The target is a carrier domain-containing protein from Anaerobiospirillum thomasii, and the sequence used here may be a single domain of it.

Target sequence: MEIKNFISFLEDFLRSFCDDESIKLDENTTLSELPEWSSMALVSSLTTIQSNFNVVADLDKVYSAITVGDLYKAFQ

The site is a largely helical surface with adjoining loops. The binder is an antibody Fv with a heavy chain (HC) and a light chain (LC).

Starting sequence: VH: EVQLVESGGGLVQPGGSLRLSCAASGFTISDYFMHWVRQAPGKGLEWVASILVVLGITSYADSVKGRFTISADTSKNTAYLQMNSLRAEDTAVYYCARDWSPYYPVGGFYYWGQGTLVTVSS VL: DIQMTQSPSSLSASVGDRVTITCRASQSIGKQLAWYQQKPGKAPKLLIYSATKLQSGVPSRFSGSRSGTDFTLTISSLQPEDFATYYCQQLYDLPLTFGQGTKVEIK

Co-folded model of the target and the binder:
């Protein structure tokens, strides 16, 4: 899974989840500063990312992630 | 064709235990959030617990933390609510429910079971 | 936890009336709000999801709207089958809290 494809996918997911096409992400974006980054957004994105990229999330790394880049590193 | 059927309710004394079952058909529970929602007689709806089966992620209302455990058995396509240290205030109809889809923004609980009554009384 | 404050707790109305029920979230929840109808002895029925979207098979007299953290369920012309209790629910953060309910009674 390439980081640019991950970021593009998460961006599209959040735009749909939030109904907001203006959302932009990069690897340095702080997750907690996203107004739509809720526990439901988090857990819904995990299942969607795992299915789309055929990867498995490391939940310890997911829950400790601060940035989008950190979240990317939680998948293998 | 989706169907949820709760069972396991009944009369139990305070401090007792019950295990509720939610048998699912028409879909595979591993792909979804499964929820328990309760309603005390004459009262409103209270969310109790959820499990996202594929990730094993669980969450509980503060009122039941440490006493109730949500789980799933994918081979039986069934979700469970183990209720320990029951109190009179746990008396309610217990519903299981499925979320709309984990792959699209949450749309609410579209499928519900018929409910099972739990009565906690001396 | 996100508190959902629903009002009124009950109302009396006649067939044909326009009915409005409100729900306020204690913080921003975006559009992650659902409305349910419940009749005695039955499980809740989903009416509105994503704050404004009508669930398939629900009559068009039901509508949902949002203004910031204030959400409204409107029944444009109340029918006999609409006398029920209505609940909102936020689906933004766990725990997935409900409003206290609004009982719509025949006048």

Numbering is sequential along each chain rather than by an antibody scheme. Binder residues carry HC or LC, and unprefixed residues belong to the target. All structures and binding effects described here are computed rather than measured. Each round is compared with the parent sequence, the best design up to that point.

Round 1 combines HC Y103I with LC L96K. HC Tyr103 in CDR-H3 packs against Ser51, and LC Leu96 in CDR-L3 against Met40. With this pair on the binder, predicted binding is sharply down, and the parent sequence stays. No reliable pose emerges. A charge beside the nonpolar Met40 could be costly, but the two effects cannot be separated.

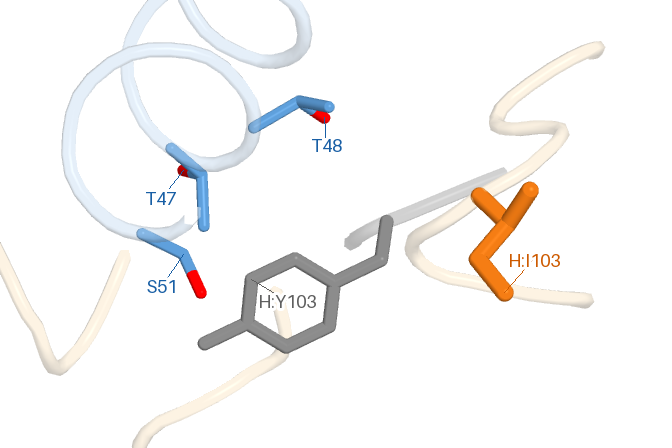
HC Y103I near Thr47, Thr48 and Ser51, with the old side chain gray, the new one orange and target residues blue. Dashes in these pictures mark polar contacts in a single prediction; only those that persist from model to model count as bonds in the text.

Round 2 tests HC F33L/Y103E with LC L96F. HC Phe33 in CDR-H1 lies against Met40 and Val43, while the other two residues meet Ser51 and Met40 as before. With these in place, modelled binding falls steeply, and the set is dropped. The binder again cannot be placed with confidence, so no individual cause is evident.

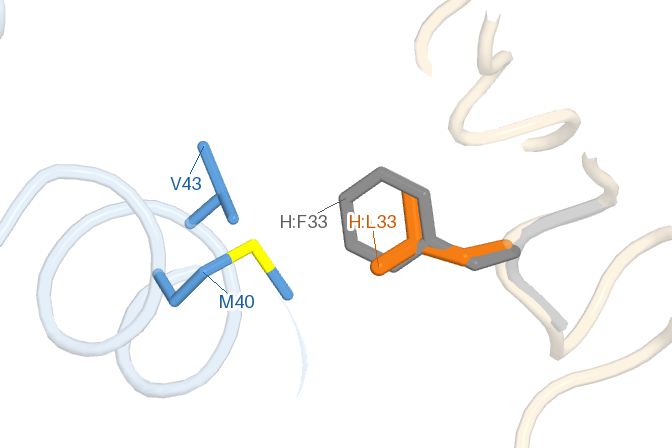
HC F33L near Met40 and Val43, with the variant laid onto the parent's pose.

Round 3 introduces LC Y92L/L96W. Besides the LC Leu96 contact with Met40, this involves LC Tyr92, which rests on Ser38, hydrogen-bonds to the Pro35 backbone, and bonds through its own backbone to Ser38 and Met40. Binding is likely much worse, and the pair is discarded. There is no dependable pose. All rounds so far replace LC Leu96, suggesting a snug fit at Met40, although it never changes alone.

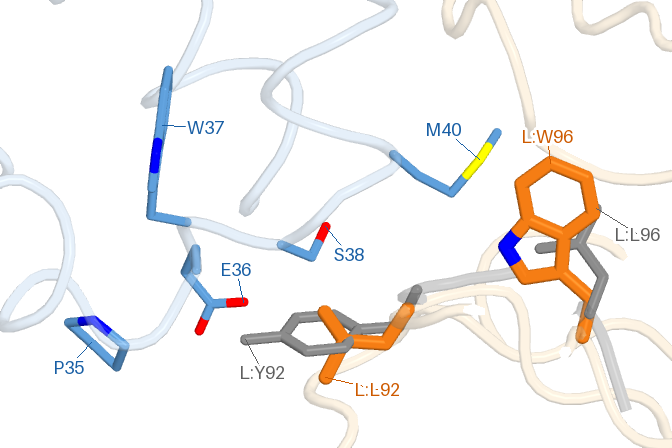
LC Y92L/L96W laid onto the parent's pose, near Pro35, Glu36, Trp37, Ser38 and Met40.

Round 4 pairs HC Y104S with LC L91Y, whose original residues only graze Ser16 and Met40, respectively. The complex is likely about as tight as with the parent sequence, which is retained. HC Ser104 has no lasting contact, and LC Tyr91 remains marginal. Changes elsewhere, including a salt bridge from LC Lys53 to Asp19, bring no net benefit.

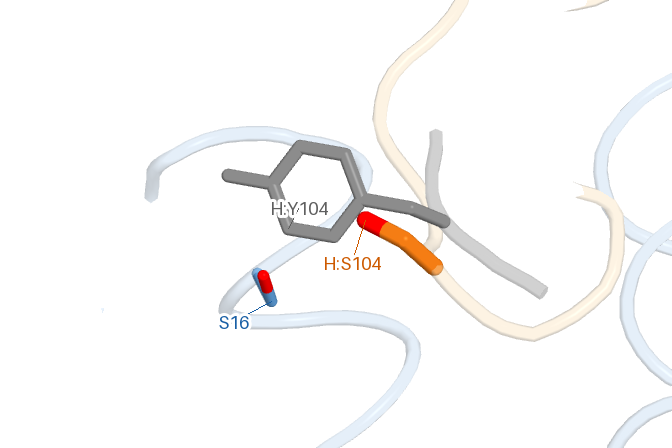
HC Y104S near Ser16.

Round 5 makes LC Q32M in CDR-L1, where the glutamine packs on Phe17 and hydrogen-bonds to its backbone. The binder is predicted to end up binding about as well as before, and the glutamine stays. Methionine keeps the packing without the bond, so covering Phe17 may matter more than the polar contact.

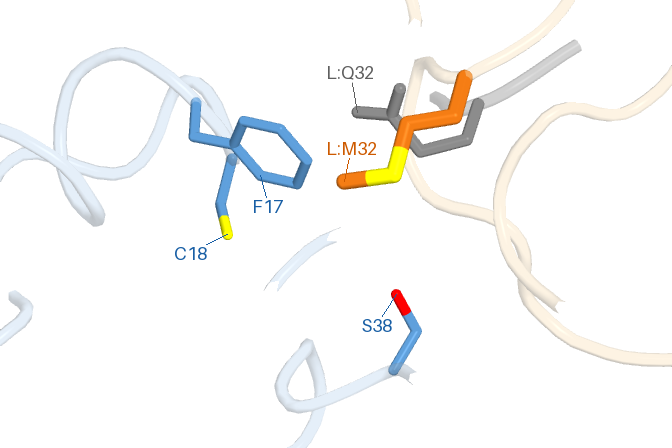
LC Q32M near Phe17, Cys18 and Ser38.

Round 6 makes HC L55V in CDR-H2, where the leucine sits against Leu46. Taken on its own, this substitution appears to favor predicted binding, and it enters the parent sequence. Valine packs on Thr47 instead. Its shorter side chain may let the loop settle more comfortably against the helix.

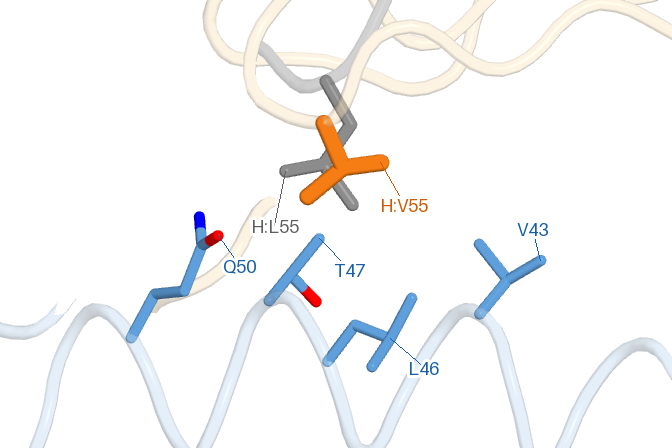
HC L55V near Val43, Leu46, Thr47 and Gln50.

Round 7 combines HC F33L/V54S with LC L94F. HC Phe33 covers Met40 and Val43, and HC Val54 brushes Thr47 and Gln50. LC Leu94 packs on Ser39 and Met40, with a backbone hydrogen bond to Ser39. Computed binding is up, and all three are carried forward. HC Leu33 and LC Phe94 preserve the old contacts, while HC Ser54 gains a hydrogen bond to Gln50. CDR-H2 also shifts, bringing HC Leu52 onto Leu46, and HC Val55 and HC Ile57 onto Leu59. The new bond and this nonpolar packing may both help, but no substitution can be credited alone.

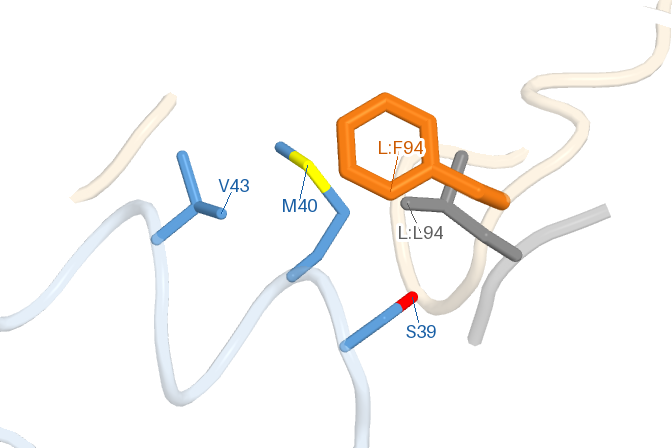
LC L94F near Ser39, Met40 and Val43.

Round 8 tests HC P102Q, replacing a CDR-H3 proline that rests on Ser51. With glutamine in place, predicted binding falls, and the proline is kept. The new side chain only skims Thr47, Thr48 and Ser51. A long, polar residue probably fits this spot less closely than a compact, nonpolar one.

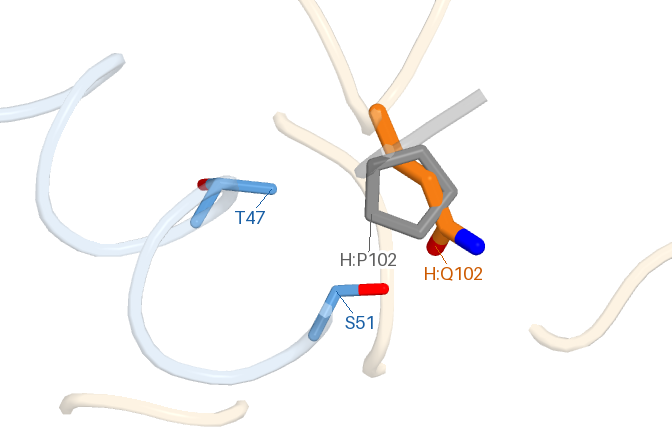
HC P102Q near Thr47 and Ser51.

Round 9 joins HC S54L to LC Q32Y/F94E. The original residues supply, in order, the Gln50 hydrogen bond, the Phe17 contacts, and the hold on Ser39 and Met40. The prediction is much worse binding, and none is adopted. No credible pose is found. Losing the serine hydroxyl, crowding Phe17 and placing a charge by Met40 are all possible causes.

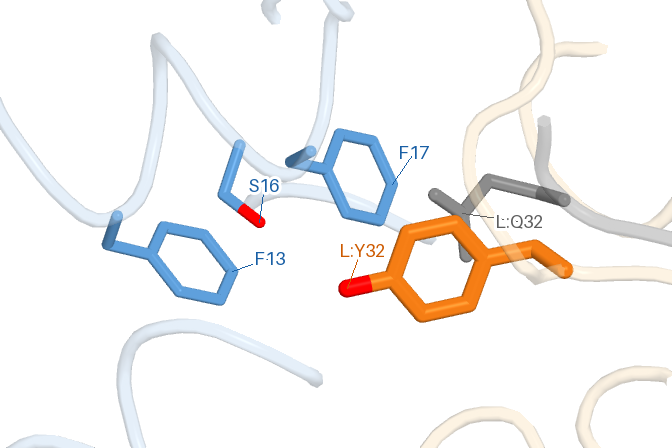
LC Q32Y near Phe13, Ser16 and Phe17.

Round 10 makes HC L33P, at the leucine covering Met40 and Val43. The complex is likely far looser than with the parent sequence, which stands. Proline makes no stable contact, and CDR-H2 loses its Gln50 bond and some of its packing. Proline probably cannot reach a patch that both leucine and phenylalanine cover, and it may also distort the backbone.

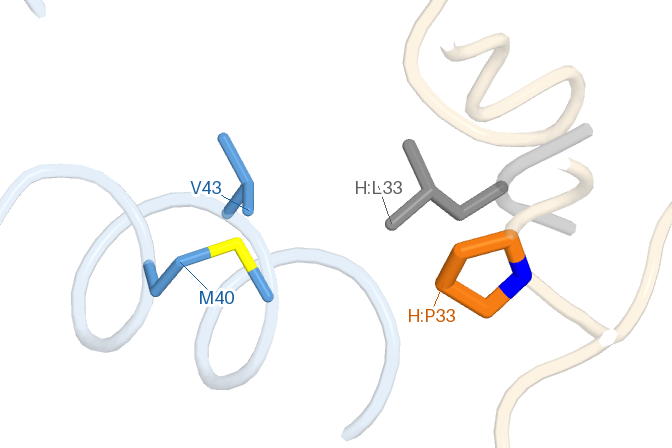
HC L33P near Met40 and Val43.

Round 11 introduces LC G30A/Y92F. LC Gly30 has no persistent contact, while LC Tyr92 packs on Glu36 and Ser38 and makes backbone bonds to Ser38 and Met40. The binder is expected to end up binding better, and both join the parent sequence. LC Ala30 reaches Cys18, and LC Phe92 keeps the backbone bonds while exchanging Glu36 for Phe17. Added nonpolar contact is a plausible reason, though each substitution's share is unknown.

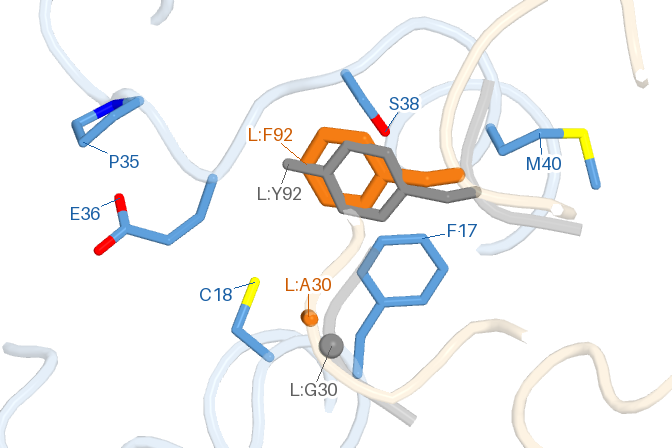
LC G30A/Y92F near Phe17, Cys18, Pro35, Glu36, Ser38 and Met40.

Round 12 makes HC L52W, where the leucine lies on Val43 and Leu46. By itself, it appears to disfavor modelled binding strongly and is rejected. Tryptophan adds contact with Thr47 and Gln50, including a hydrogen bond to Thr47. However, HC Leu33 leaves Met40, and HC Pro102 and HC Tyr103 leave Ser51. The large ring likely props the neighboring loops away from the target.

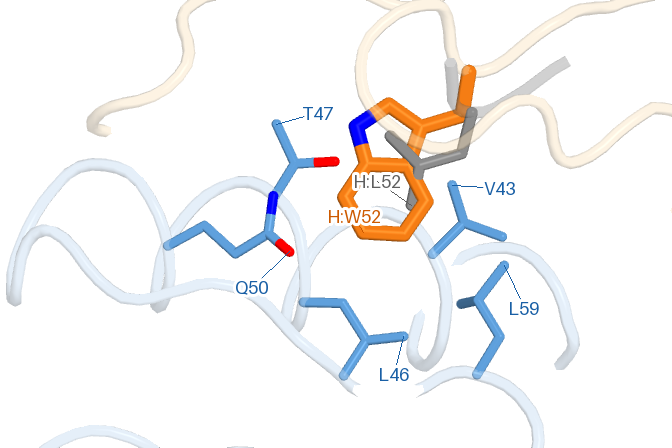
HC L52W near Val43, Leu46, Thr47, Gln50 and Leu59.

Round 13 combines HC V55H with LC A30I/Q32M. The original residues touch Leu59, Cys18 and Phe17, respectively, the glutamine also through a hydrogen bond. Predicted binding is far down, and the parent sequence is unchanged. HC His55 adds a bond to the Ala57 backbone and LC Ile30 reaches Glu36, while LC Met32 loses its bond and LC Phe92 slips off Phe17. Because LC Q32M was neutral earlier, added bulk at the other positions is suspect, but the contacts do not explain so large a drop.

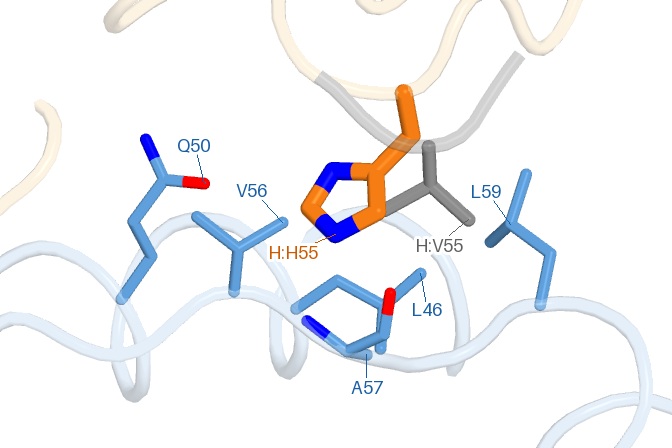
HC V55H near Leu46, Gln50, Val56, Ala57 and Leu59.

Round 14 tests HC P102G/V106K with LC F92Y. HC Pro102 rests on Ser51, HC Val106 grazes Ser44, and LC Phe92 packs on Phe17 and Ser38 alongside its backbone bonds. With these in place, computed binding falls, and the set is not kept. LC Tyr92 reproduces the parent's contacts, whereas HC Gly102 only brushes Thr48 and HC Lys106 finds no regular partner. Lost CDR-H3 packing is the likelier cause.

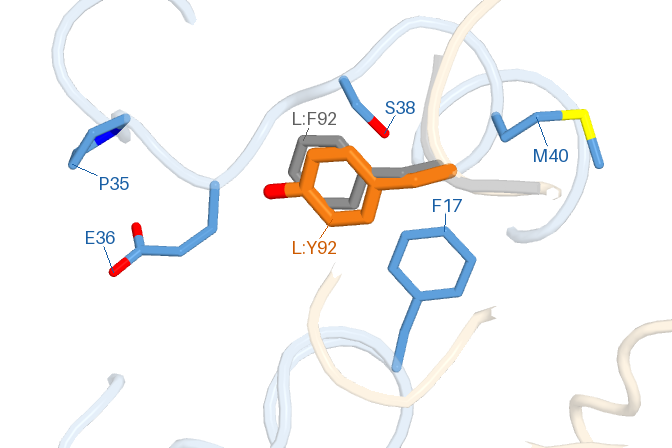
LC F92Y near Phe17, Pro35, Glu36, Ser38 and Met40.

Round 15 makes HC P102V, again at the proline on Ser51. There is likely no change in binding, and the proline stays. Valine retains Ser51, adds Thr47 and makes a backbone hydrogen bond to Thr48. Together with the glutamine and glycine variants, this suggests that compact nonpolar packing matters more than the ring itself.

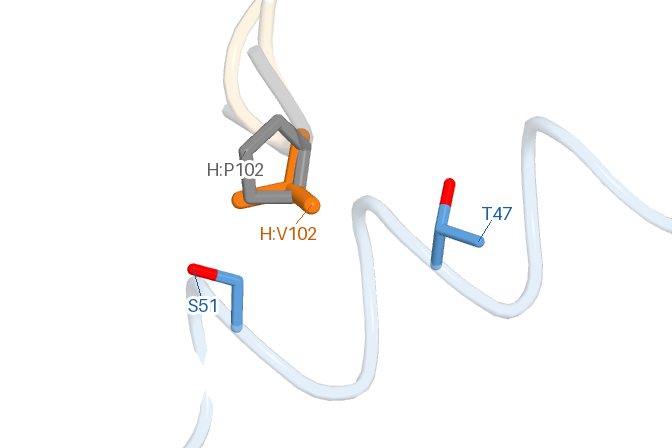
HC P102V near Thr47 and Ser51.

Round 16 makes LC F92I, at the phenylalanine lying on Phe17 and Ser38. The complex is likely no tighter or looser than with the parent sequence, which is retained. Isoleucine preserves the packing and backbone bonds, and LC Ser28 gains a hydrogen bond to Glu36. An aromatic ring seems unnecessary here.

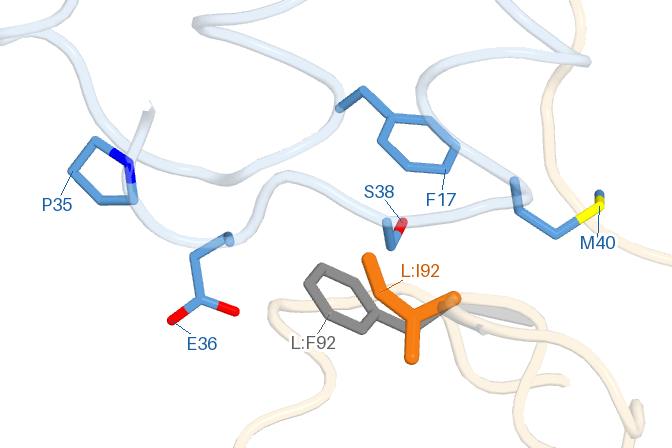
LC F92I near Phe17, Pro35, Glu36, Ser38 and Met40.

Round 17 tests HC S54Q, at the serine bonded to Gln50. The binder is predicted to end up binding worse, so serine remains. Glutamine still bonds to Gln50, but HC Val55 loses Leu59 and HC Pro102 loses Ser51. The longer side chain may hold the heavy chain farther out.

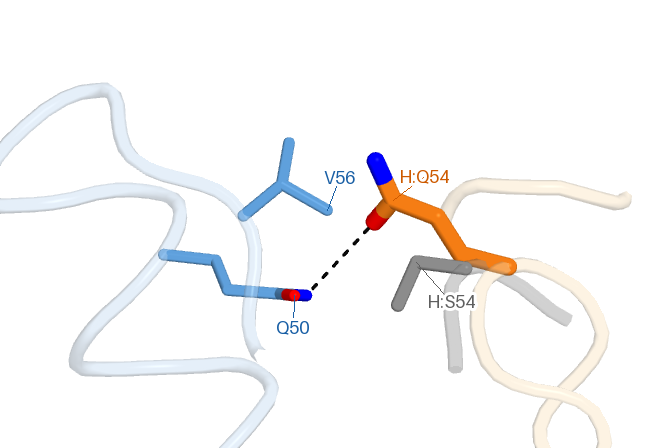
HC S54Q near Gln50 and Val56.

Round 18 makes LC F92K, again replacing the ring on Phe17 and Ser38. Taken alone, it appears to favor predicted binding and is adopted. Lysine keeps that packing and the backbone bonds, and adds a salt bridge to Glu36. LC Lys31 loses a bond to the Ser16 backbone, while LC Ser28 bonds to Glu36. Since the latter also occurs with isoleucine without benefit, the salt bridge is the likelier source of the gain.

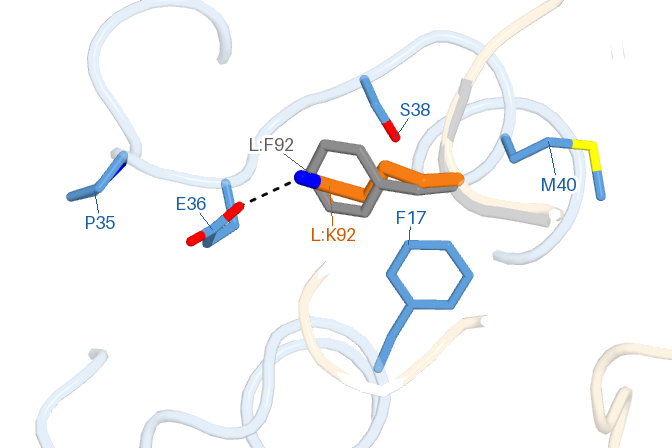
LC F92K near Phe17, Pro35, Glu36, Ser38 and Met40.

The best design overall carries HC F33L/V54S/L55V and LC G30A/Y92K/L94F. It is predicted to bind far better than the starting design, and its interface is modelled with confidence.

Final sequence: VH: EVQLVESGGGLVQPGGSLRLSCAASGFTISDYLMHWVRQAPGKGLEWVASILVSVGITSYADSVKGRFTISADTSKNTAYLQMNSLRAEDTAVYYCARDWSPYYPVGGFYYWGQGTLVTVSS VL: DIQMTQSPSSLSASVGDRVTITCRASQSIAKQLAWYQQKPGKAPKLLIYSATKLQSGVPSRFSGSRSGTDFTLTISSLQPEDFATYYCQQLKDFPLTFGQGTKVEIK

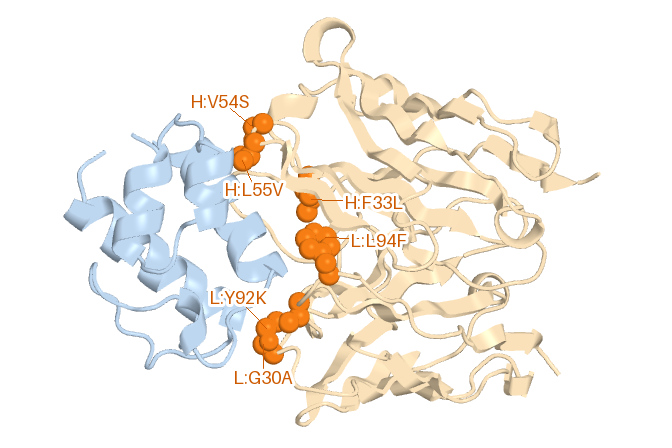
The whole final complex, with the target pale blue, the binder pale orange and side chains that differ from the start as orange spheres.

The predictions favor nonpolar cover over Met40 and Val43, supplied by HC Leu33 and, at Met40, by LC Phe94 and LC Leu96. In CDR-H2 they favor modest aliphatic side chains, with HC Leu52 on Leu46 and HC Val55 and HC Ile57 on Leu59, beside a short polar HC Ser54 for Gln50. Ser51 suits proline or valine at HC 102, with HC Tyr103 alongside. On the light-chain side, the favored design places LC Ala30 on Cys18, LC Gln32 on Phe17 and LC Asp93 in hydrogen bonds to Ser39. LC 92 anchors Ser38 and Met40 through its backbone and fares best as a lysine paired with Glu36.

The predictions argue against tryptophan at HC 52, proline at HC 33, and glutamine at HC 54 or HC 102. Replacing LC Leu96 or HC Tyr103, or putting a charge beside Met40, also looks risky, although that evidence comes only from combined substitutions. Extra contacts at one position are not favored when they cost the neighboring loops their packing.